Fitting a nanobody to a mixed surface on an EthD domain

A site that mixes hydrophobic side chains with acidic residues and exposed backbone poses a chemical problem: a binder has to cover the greasy parts without stranding polar groups away from water. The site here was of that kind, formed mostly by helices and strands of an EthD domain-containing protein from an uncultured Rubrobacteraceae bacterium. All structures and outcomes below are predictions, with no binding measurements behind them.

Target sequence: MTKAMFTLYRRTDMSGDQFRDYWQNTHALIAVKMPGLKKYVQNHALATEEGEPPIAGIAEVYFDSVETMQDALSSPEGEAAIADLQNFTDAEKTTTVVVDEVEVV

Starting nanobody: QVQLVETGGGLVQPGGSLKLSCAASGSKIILWNMGWYRQAPGKQRELVATMYFDGSTKSEDSVKGRFTISRDNAKNTVYLQMNSLKPEDTAVYYCNAESFLDPDVEYWGQGTQVTVSS

Predicted structure:
Amino acid sequence: MTKAMFTLYRRTDMSGDQFRDYWQNTHALIAVKMPGLKKYVQNHALATEEGEPPIAGIAEVYFDSVETMQDALSSPEGEAAIADLQNFTDAEKTTTVVVDEVEVV
Amino acid sequence: QVQLVETGGGLVQPGGSLKLSCAASGSKIILWNMGWYRQAPGKQRELVATMYFDGSTKSEDSVKGRFTISRDNAKNTVYLQMNSLKPEDTAVYYCNAESFLDPDVEYWGQGTQVTVSS
Repeated sequence: MTKAMFTLYRRTDMSGDQFRDYWQNTHALIAVKMPGLKKYVQNHALATEEGEPPIAGIAEVYFDSVETMQDALSSPEGEAAIADLQNFTDAEKTTTVVVDEVEVV
Repeated sequence: QVQLVETGGGLVQPGGSLKLSCAASGSKIILWNMGWYRQAPGKQRELVATMYFDGSTKSEDSVKGRFTISRDNAKNTVYLQMNSLKPEDTAVYYCNAESFLDPDVEYWGQGTQVTVSS
């Protein structure tokens, strides 16, 4: 199964709580509409004694193949999900990796 | 496999405006971070503006407030609106596409000349 992992950074004009709330309660409803999406996982970074971590979270989107992933991301629903990232993330800092997941246990 | 073709360059007086276009083929621009660069005679190519894959934008300090990057996903085209042009803006302007899924993959257009002169 093919997975893309998005390392997300919070916009400087948002609090950590605003970022987490928007991602979980607003963005998620948009993202899950992508065609062929098999699984969507949000990894919310935990705040520490030093405050909000530099990486705010990691999004994981699962598809059957790279081709299915590219079709989904370029669909109208994919375009909406991608465009919505600008409402809570800093795209300049966002990094992406496409991986082949190996479950060891 | 991706081709980028810039148009819209030309000669303009100081204070004037131009709009550059970068038509892409071979892939949808929503899968790329799109950029405009420029290279003045005798200088190194420098970044001017970026359209990130999510539609957010950044204009560099030297052109902030004067140049605006935009896109039309249906036409698969990225634009650079250039206002309040100065002689210092004279350069060849290049379109760039960098894959956000594989950052080692990028493409360049052949460039379009912009000349700001009285």

Numbering runs sequentially along each chain and follows no antibody scheme. At the start, the binder's CDR1 lay against target L73, S74, E79 and I82, CDR2 reached F6 and the stretch from I82 to T94, and CDR3 met F6, L73 and V98. Each mutant was built from, and compared with, the best design so far, called the template.

The first mutant combined Y to N at position 52 with D to L at position 54, both in CDR2. Y52 had rested on target A91 and E92, while D54 had touched I82 and hydrogen bonded with Q86. The pair was predicted to destabilize the complex and was dropped. N52 only grazed A91, and L54 took over target I82, L85 and T94 from binder F53. The leucine may have competed with its neighbor, though the loss of the ring at 52 could also have mattered.

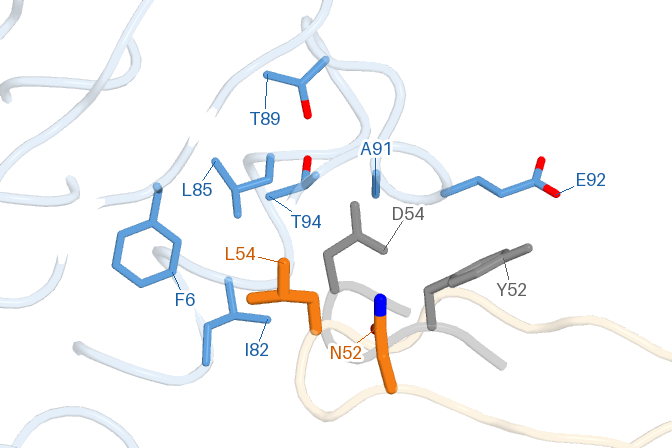
Y to N at 52 and D to L at 54, with old side chains gray, new ones orange, and target residues including I82, L85, A91 and T94 blue. In every panel, a dashed line is a polar contact in that particular model; a bond that most other predictions lack is treated as absent in the text.

Next came Y to F at position 52 with F to M at position 100, in CDR3. The tyrosine had touched target A91 and E92, and the phenylalanine F6. The modelled interaction got stronger, and this became the template. Both new residues kept those partners, and binder D54 gained contact with target A91. Perhaps the hydroxyl was unnecessary or the flexible methionine fitted more easily, but neither substitution can be credited alone.

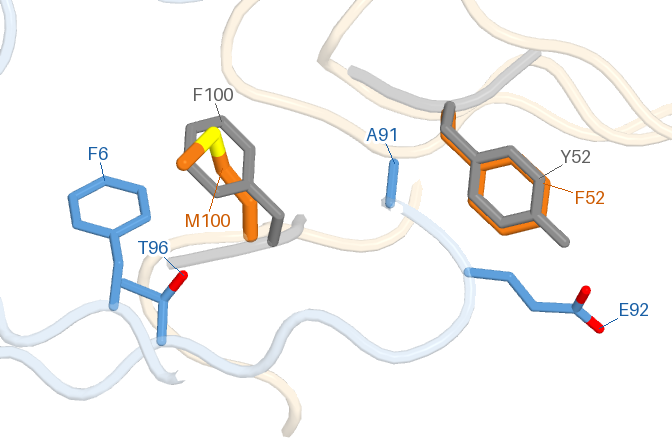
Y to F at 52 and F to M at 100, with target F6, A91, E92 and T96.

The third mutant carried L to I at position 31, in CDR1, and F to I at position 53. L31 had lain against target Q70 and L73, and F53 against I82, L85 and T94. This was computed to be strongly unfavorable. No reliable bound arrangement emerged. Isoleucine branches close to the backbone, so shape probably mattered beyond hydrophobicity at one or both positions.

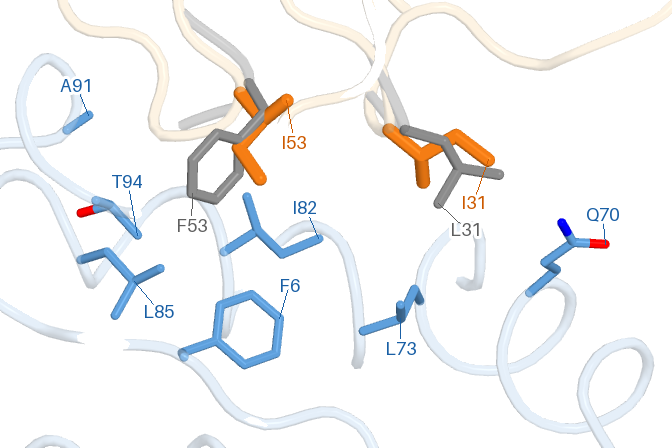
L to I at 31 and F to I at 53, overlaid on the template's pose near target Q70, L73, I82, L85 and T94.

I to N at position 30 was paired with S to Q at position 56. I30, in CDR1, had covered target S74, E79 and I82, and S56, in CDR2, had touched Q86. The predicted effect was neutral, so the template stayed. N30 hydrogen bonded to the target backbone at L73, and Q56 did so at T89 while touching Q86 and A91. These bonds may have offset the lost packing, which included that of binder D54 on A91.

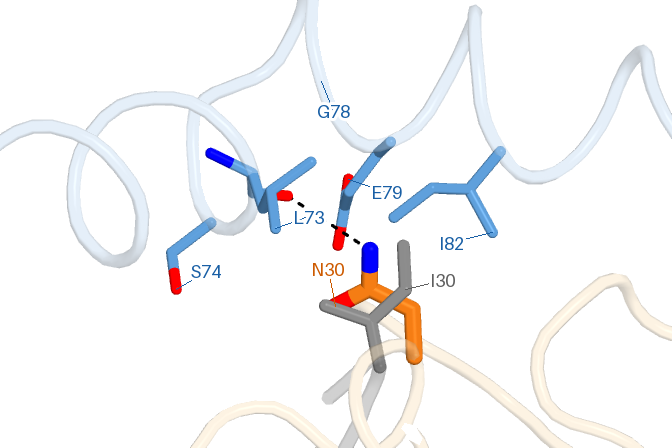
I to N at 30, with target L73, S74, E79 and I82.

D to E at position 54 lengthened a residue that had touched target I82, Q86 and A91, with hydrogen bonding to Q86 that involved the backbones of both partners. It was predicted to destabilize the complex greatly. E54 kept its own backbone bond to Q86 but now bonded to the backbone of target E92. Binder F52 lost A91, and F53 lost L85 and T94. One extra methylene apparently disturbed the neighboring rings despite the conserved charge.

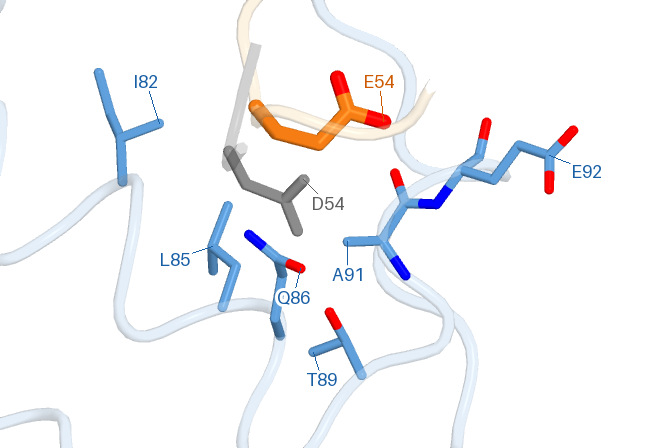
D to E at 54, with target I82, Q86, A91 and E92.

D to G at position 54 removed that same side chain from beside target I82, Q86 and A91. The modelled interaction got much weaker. The binder could not be placed with confidence, possibly because glycine both gave up contacts and loosened the loop.

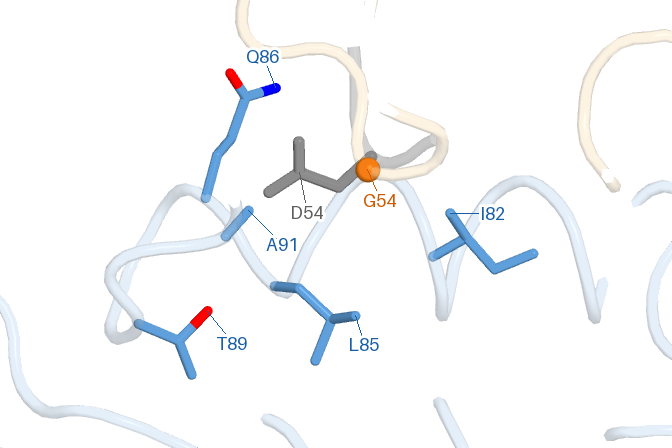
D to G at 54, with target I82, L85, Q86 and A91.

Another mutant joined F to L at position 53 with D to N at position 54. The ring had touched target I82, L85 and T94, and the aspartate I82, Q86 and A91. The predicted effect was strongly negative, with no trustworthy structure to inspect. Reduced hydrophobic coverage or altered hydrogen bonding could have been responsible, so this said little about asparagine alone.

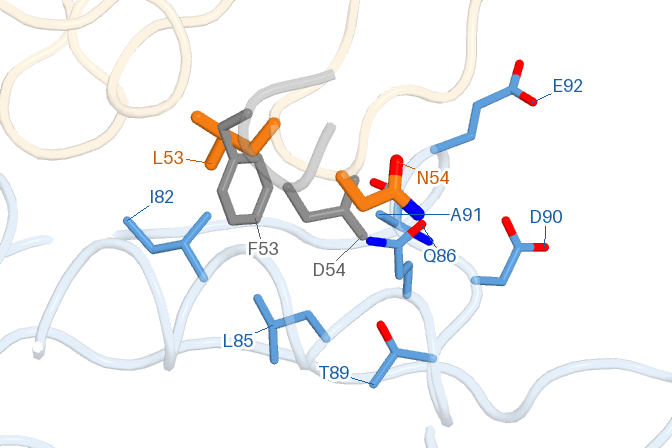
F to L at 53 and D to N at 54, with target I82, L85, Q86 and A91.

E to Q at position 98 neutralized a CDR3 residue that had no steady contact with the target. It was predicted to be harmless but brought no gain and was not kept. Glutamine made no lasting contact either, suggesting that this charge mattered little to the interface.

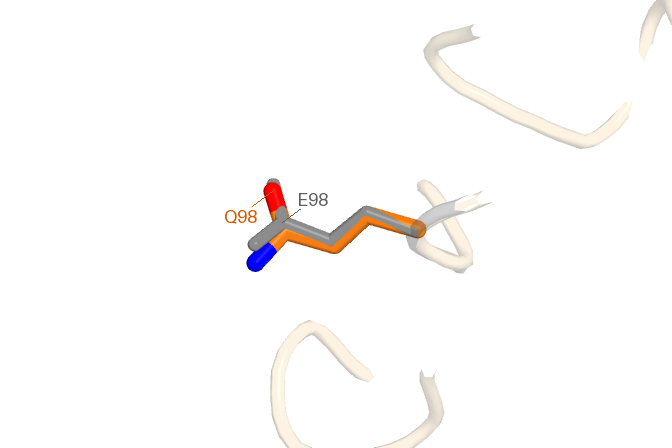
E to Q at binder position 98, with no target residue near enough to draw.

D to Y at position 54 put an aromatic ring where aspartate had met target I82, Q86 and A91. It was computed to be highly unfavorable. Y54 touched Q86, A91 and E92 and bonded to the E92 backbone, and binder S56 gained a hydrogen bond to Q86. However, binder F52 lost A91, F53 lost T94, and K58 lost its salt bridge to E92. The ring seemed to make its contacts at its neighbors' expense.

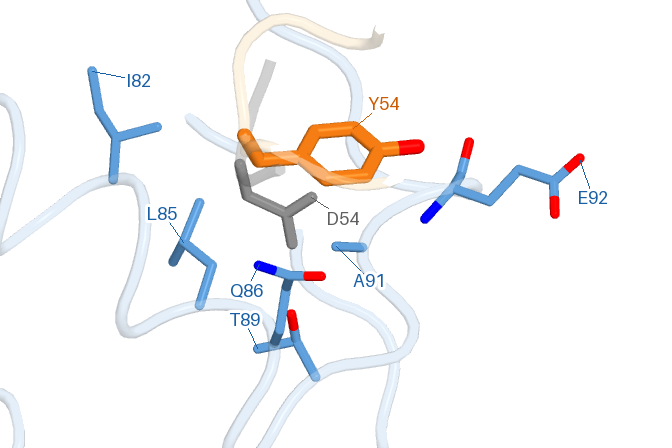
D to Y at 54, with target I82, Q86, A91 and E92.

K to I at position 58, in CDR2, came with M to L at position 100. The lysine had formed the salt bridge with target E92, and the methionine had touched F6. The combination was predicted to be very harmful and gave no dependable binding geometry. Isoleucine cannot pair with an acid, which is a plausible cause, but the branched leucine may have contributed.

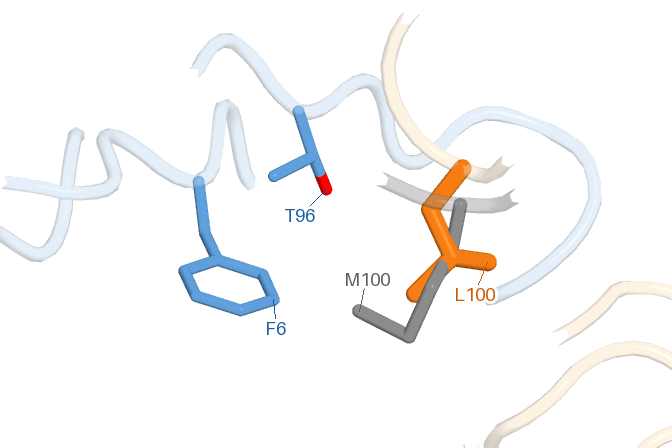
M to L at 100, overlaid on the template's pose beside target F6 and T96.

F to V at position 52 and D to G at position 54 shrank residues that between them had touched target I82, Q86, A91 and E92. The modelled interaction became far weaker, and the binder's placement was uncertain. Glycine alone had already done as much, so the valine's effect could not be read.

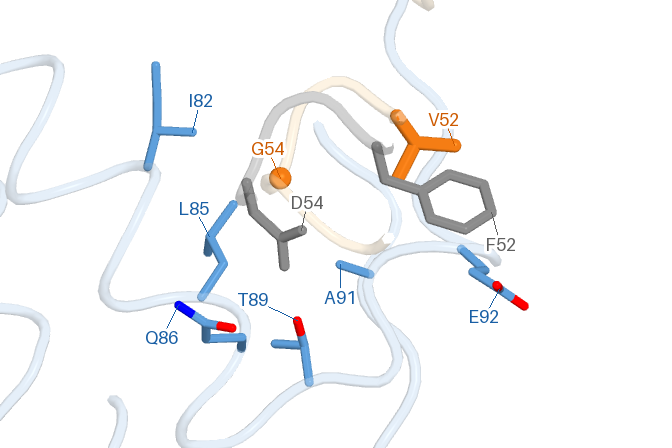
F to V at 52 and D to G at 54, with target I82, Q86, A91 and E92.

G to E at position 55 added a side chain where CDR2 had only brushed target Q86. This was predicted to destabilize the complex severely. No convincing complex was available to explain why. Glycine may have permitted a turn that other residues adopt poorly, or there may have been no room for a charged group.

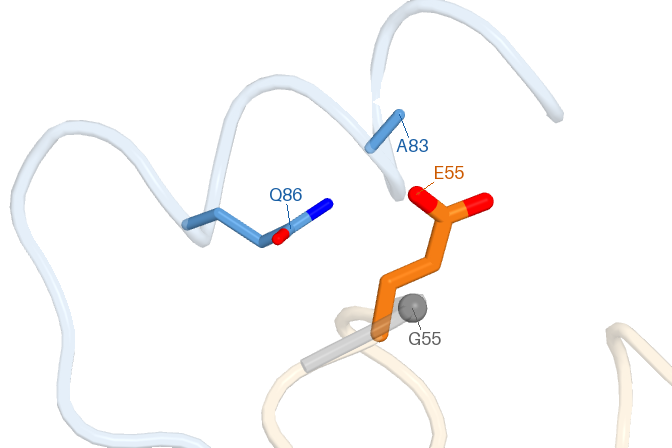
G to E at 55, overlaid on the template's pose near target A83 and Q86.

L to F at position 101 enlarged a CDR3 residue lying against target Q70, L73 and V98. The substitution was computed to be about neutral, and leucine stayed. The ring retained L73 and V98 and traded Q70 for M69 and T96. This patch appeared to accept a larger hydrophobe without rewarding it.

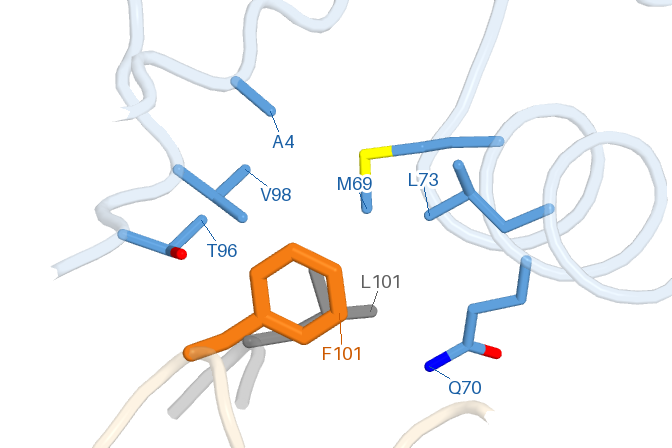
L to F at 101, with target M69, Q70, L73, T96 and V98.

F to L at position 53 was then made alone, replacing the ring that sat on target I82, L85 and T94. The predicted effect was sharply negative, and no bound position could be assigned reliably. Together with the earlier mutants here, this suggested that the patch needed the reach or flat face of phenylalanine.

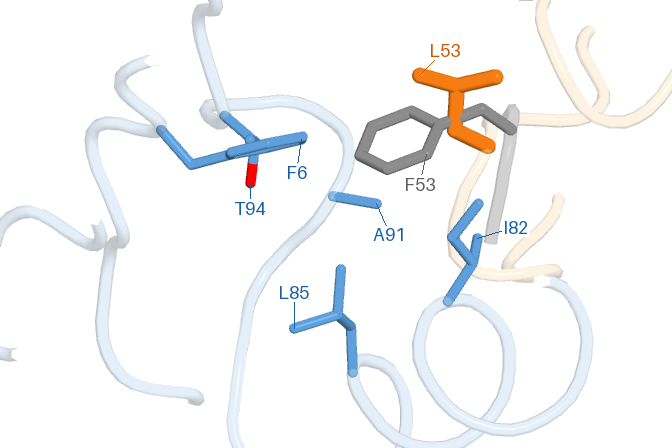
F to L at 53, overlaid on the template's pose among target F6, I82, L85 and T94.

F to Y at position 52 was combined with D to T at position 54. F52 had touched target A91 and E92, and D54 had touched I82, Q86 and A91. The modelled interaction was essentially unchanged, and the template stood. Y52 kept E92, while T54 kept the backbone bond to Q86 and bonded to the backbone of A91. Binder F53 lost L85, L101 lost L73, and the K58 salt bridge disappeared, so neither that bridge nor a charge at 54 seemed indispensable. F53 did retain target T94, which it had lost with leucine, glutamate or tyrosine at 54, perhaps because threonine is compact.

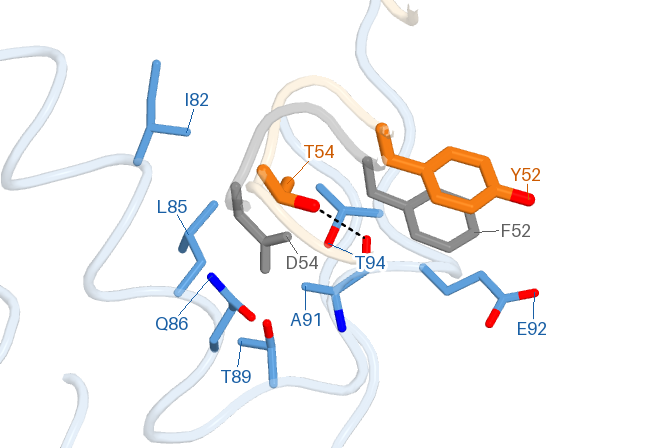
F to Y at 52 and D to T at 54, with target Q86, A91, E92 and T94.

I to K at position 30 and S to Y at position 56 followed. The isoleucine had rested on target S74, E79 and I82, and the serine on Q86. The pair was computed to be very unfavorable, leaving no credible model of the contacts. Asparagine and glutamine had been tolerated here, so the trouble may have been lysine's length and charge, tyrosine's bulk, or both.

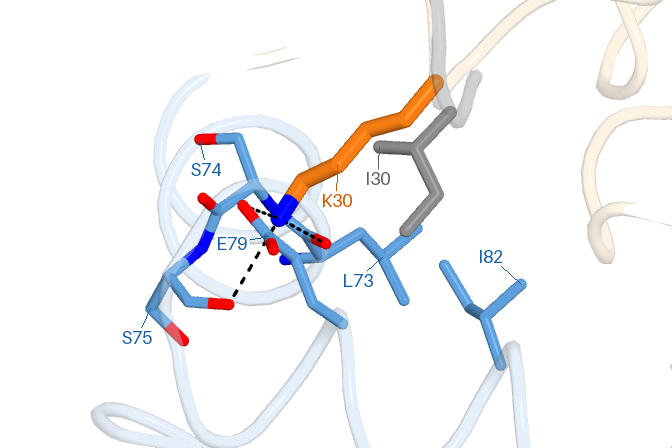
I to K at 30, with target L73, S74, E79 and I82.

M to E at position 100 and L to E at position 101 placed acids where CDR3 had touched target F6, Q70, L73 and V98. This was predicted to be highly harmful, and the binder found no well-defined position. Burying carboxylates against a largely nonpolar surface probably cost hydration with little in return.

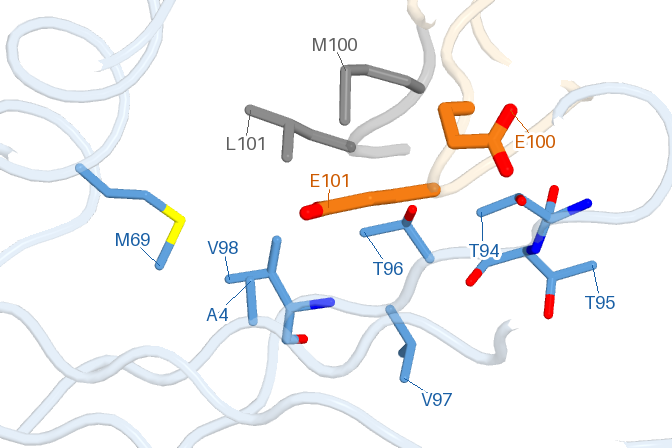
M to E at 100 and L to E at 101, overlaid on the template's pose near target M69, T94, T96 and V98.

D to G at position 104 removed a CDR3 side chain with no persistent target contact. It was predicted to stabilize the complex and was carried into the template. Glycine made no steady contact itself, but binder I30 gained target L73, and L31 gained F6 and I82. Meanwhile binder D54 lost A91, M100 lost F6, and L101 lost L73. The effect was presumably indirect, through loop flexibility or charge, and the contacts did not settle which.

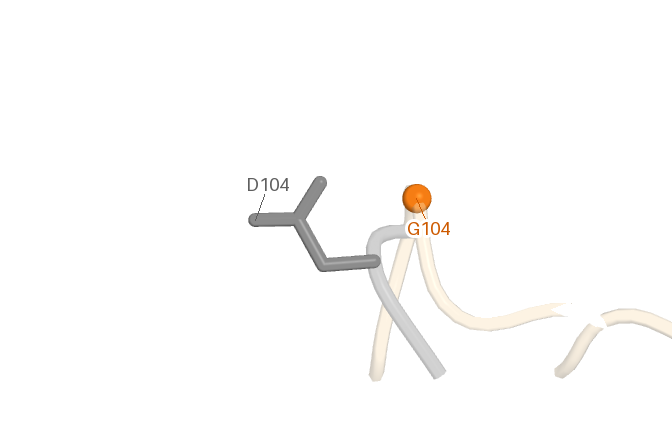
D to G at 104, with no target residue near enough to draw.

On that template, S to D at position 56 introduced a charge where serine had touched target Q86. The modelled interaction got much weaker, with no reliable bound structure, and serine stayed. Since neutral glutamine had been accepted in an earlier pair, repulsion from binder D54 or target E92 was a possible cause.

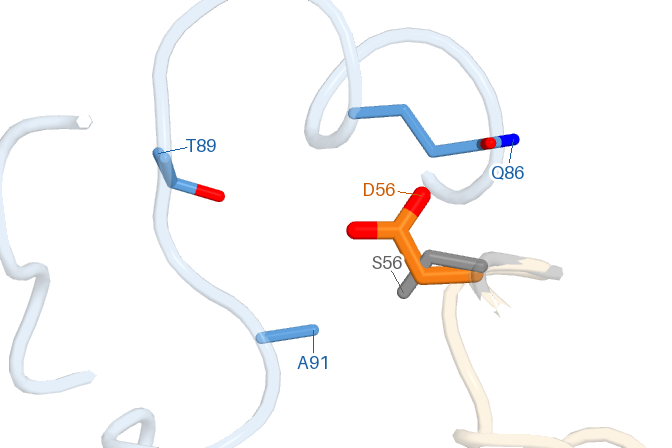
S to D at 56, overlaid on the template's pose beside target Q86, T89 and A91.

The best design overall carried Y to F at position 52, F to M at position 100 and D to G at position 104. It was computed to be far more favorable than the start, with a confidently modelled interface.

Final sequence: QVQLVETGGGLVQPGGSLKLSCAASGSKIILWNMGWYRQAPGKQRELVATMFFDGSTKSEDSVKGRFTISRDNAKNTVYLQMNSLKPEDTAVYYCNAESMLDPGVEYWGQGTQVTVSS

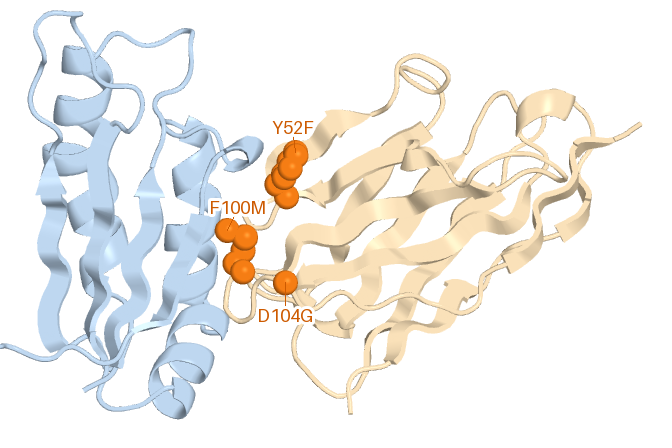
The final complex, with the target pale blue, the binder pale orange, and side chains that differ from the start as orange spheres.

For this target, the predictions favored an interface centered on CDR2. They preferred phenylalanine at 53 against target I82, L85, A91 and T94, an aromatic ring at 52 over A91 and E92, and a compact hydrogen bonding residue at 54 beside Q86, either aspartate or, in one pairing, threonine. They also favored glycine at 55 and a neutral polar residue at 56. Lysine at 58 was worth keeping opposite target E92, although one mutant lost the salt bridge at no net cost.

Around that center, the favored design put hydrophobic I30 and L31 against target L73 and I82, methionine at 100 along T94 to T96, and leucine at 101 on V98, where phenylalanine also served. Glycine at 104 helped without steady contact. The predictions argued against aliphatic replacements at 53, glycine or long side chains at 54, acids at 55 or 56 or at 100 and 101 together, and lysine at 30 combined with tyrosine at 56.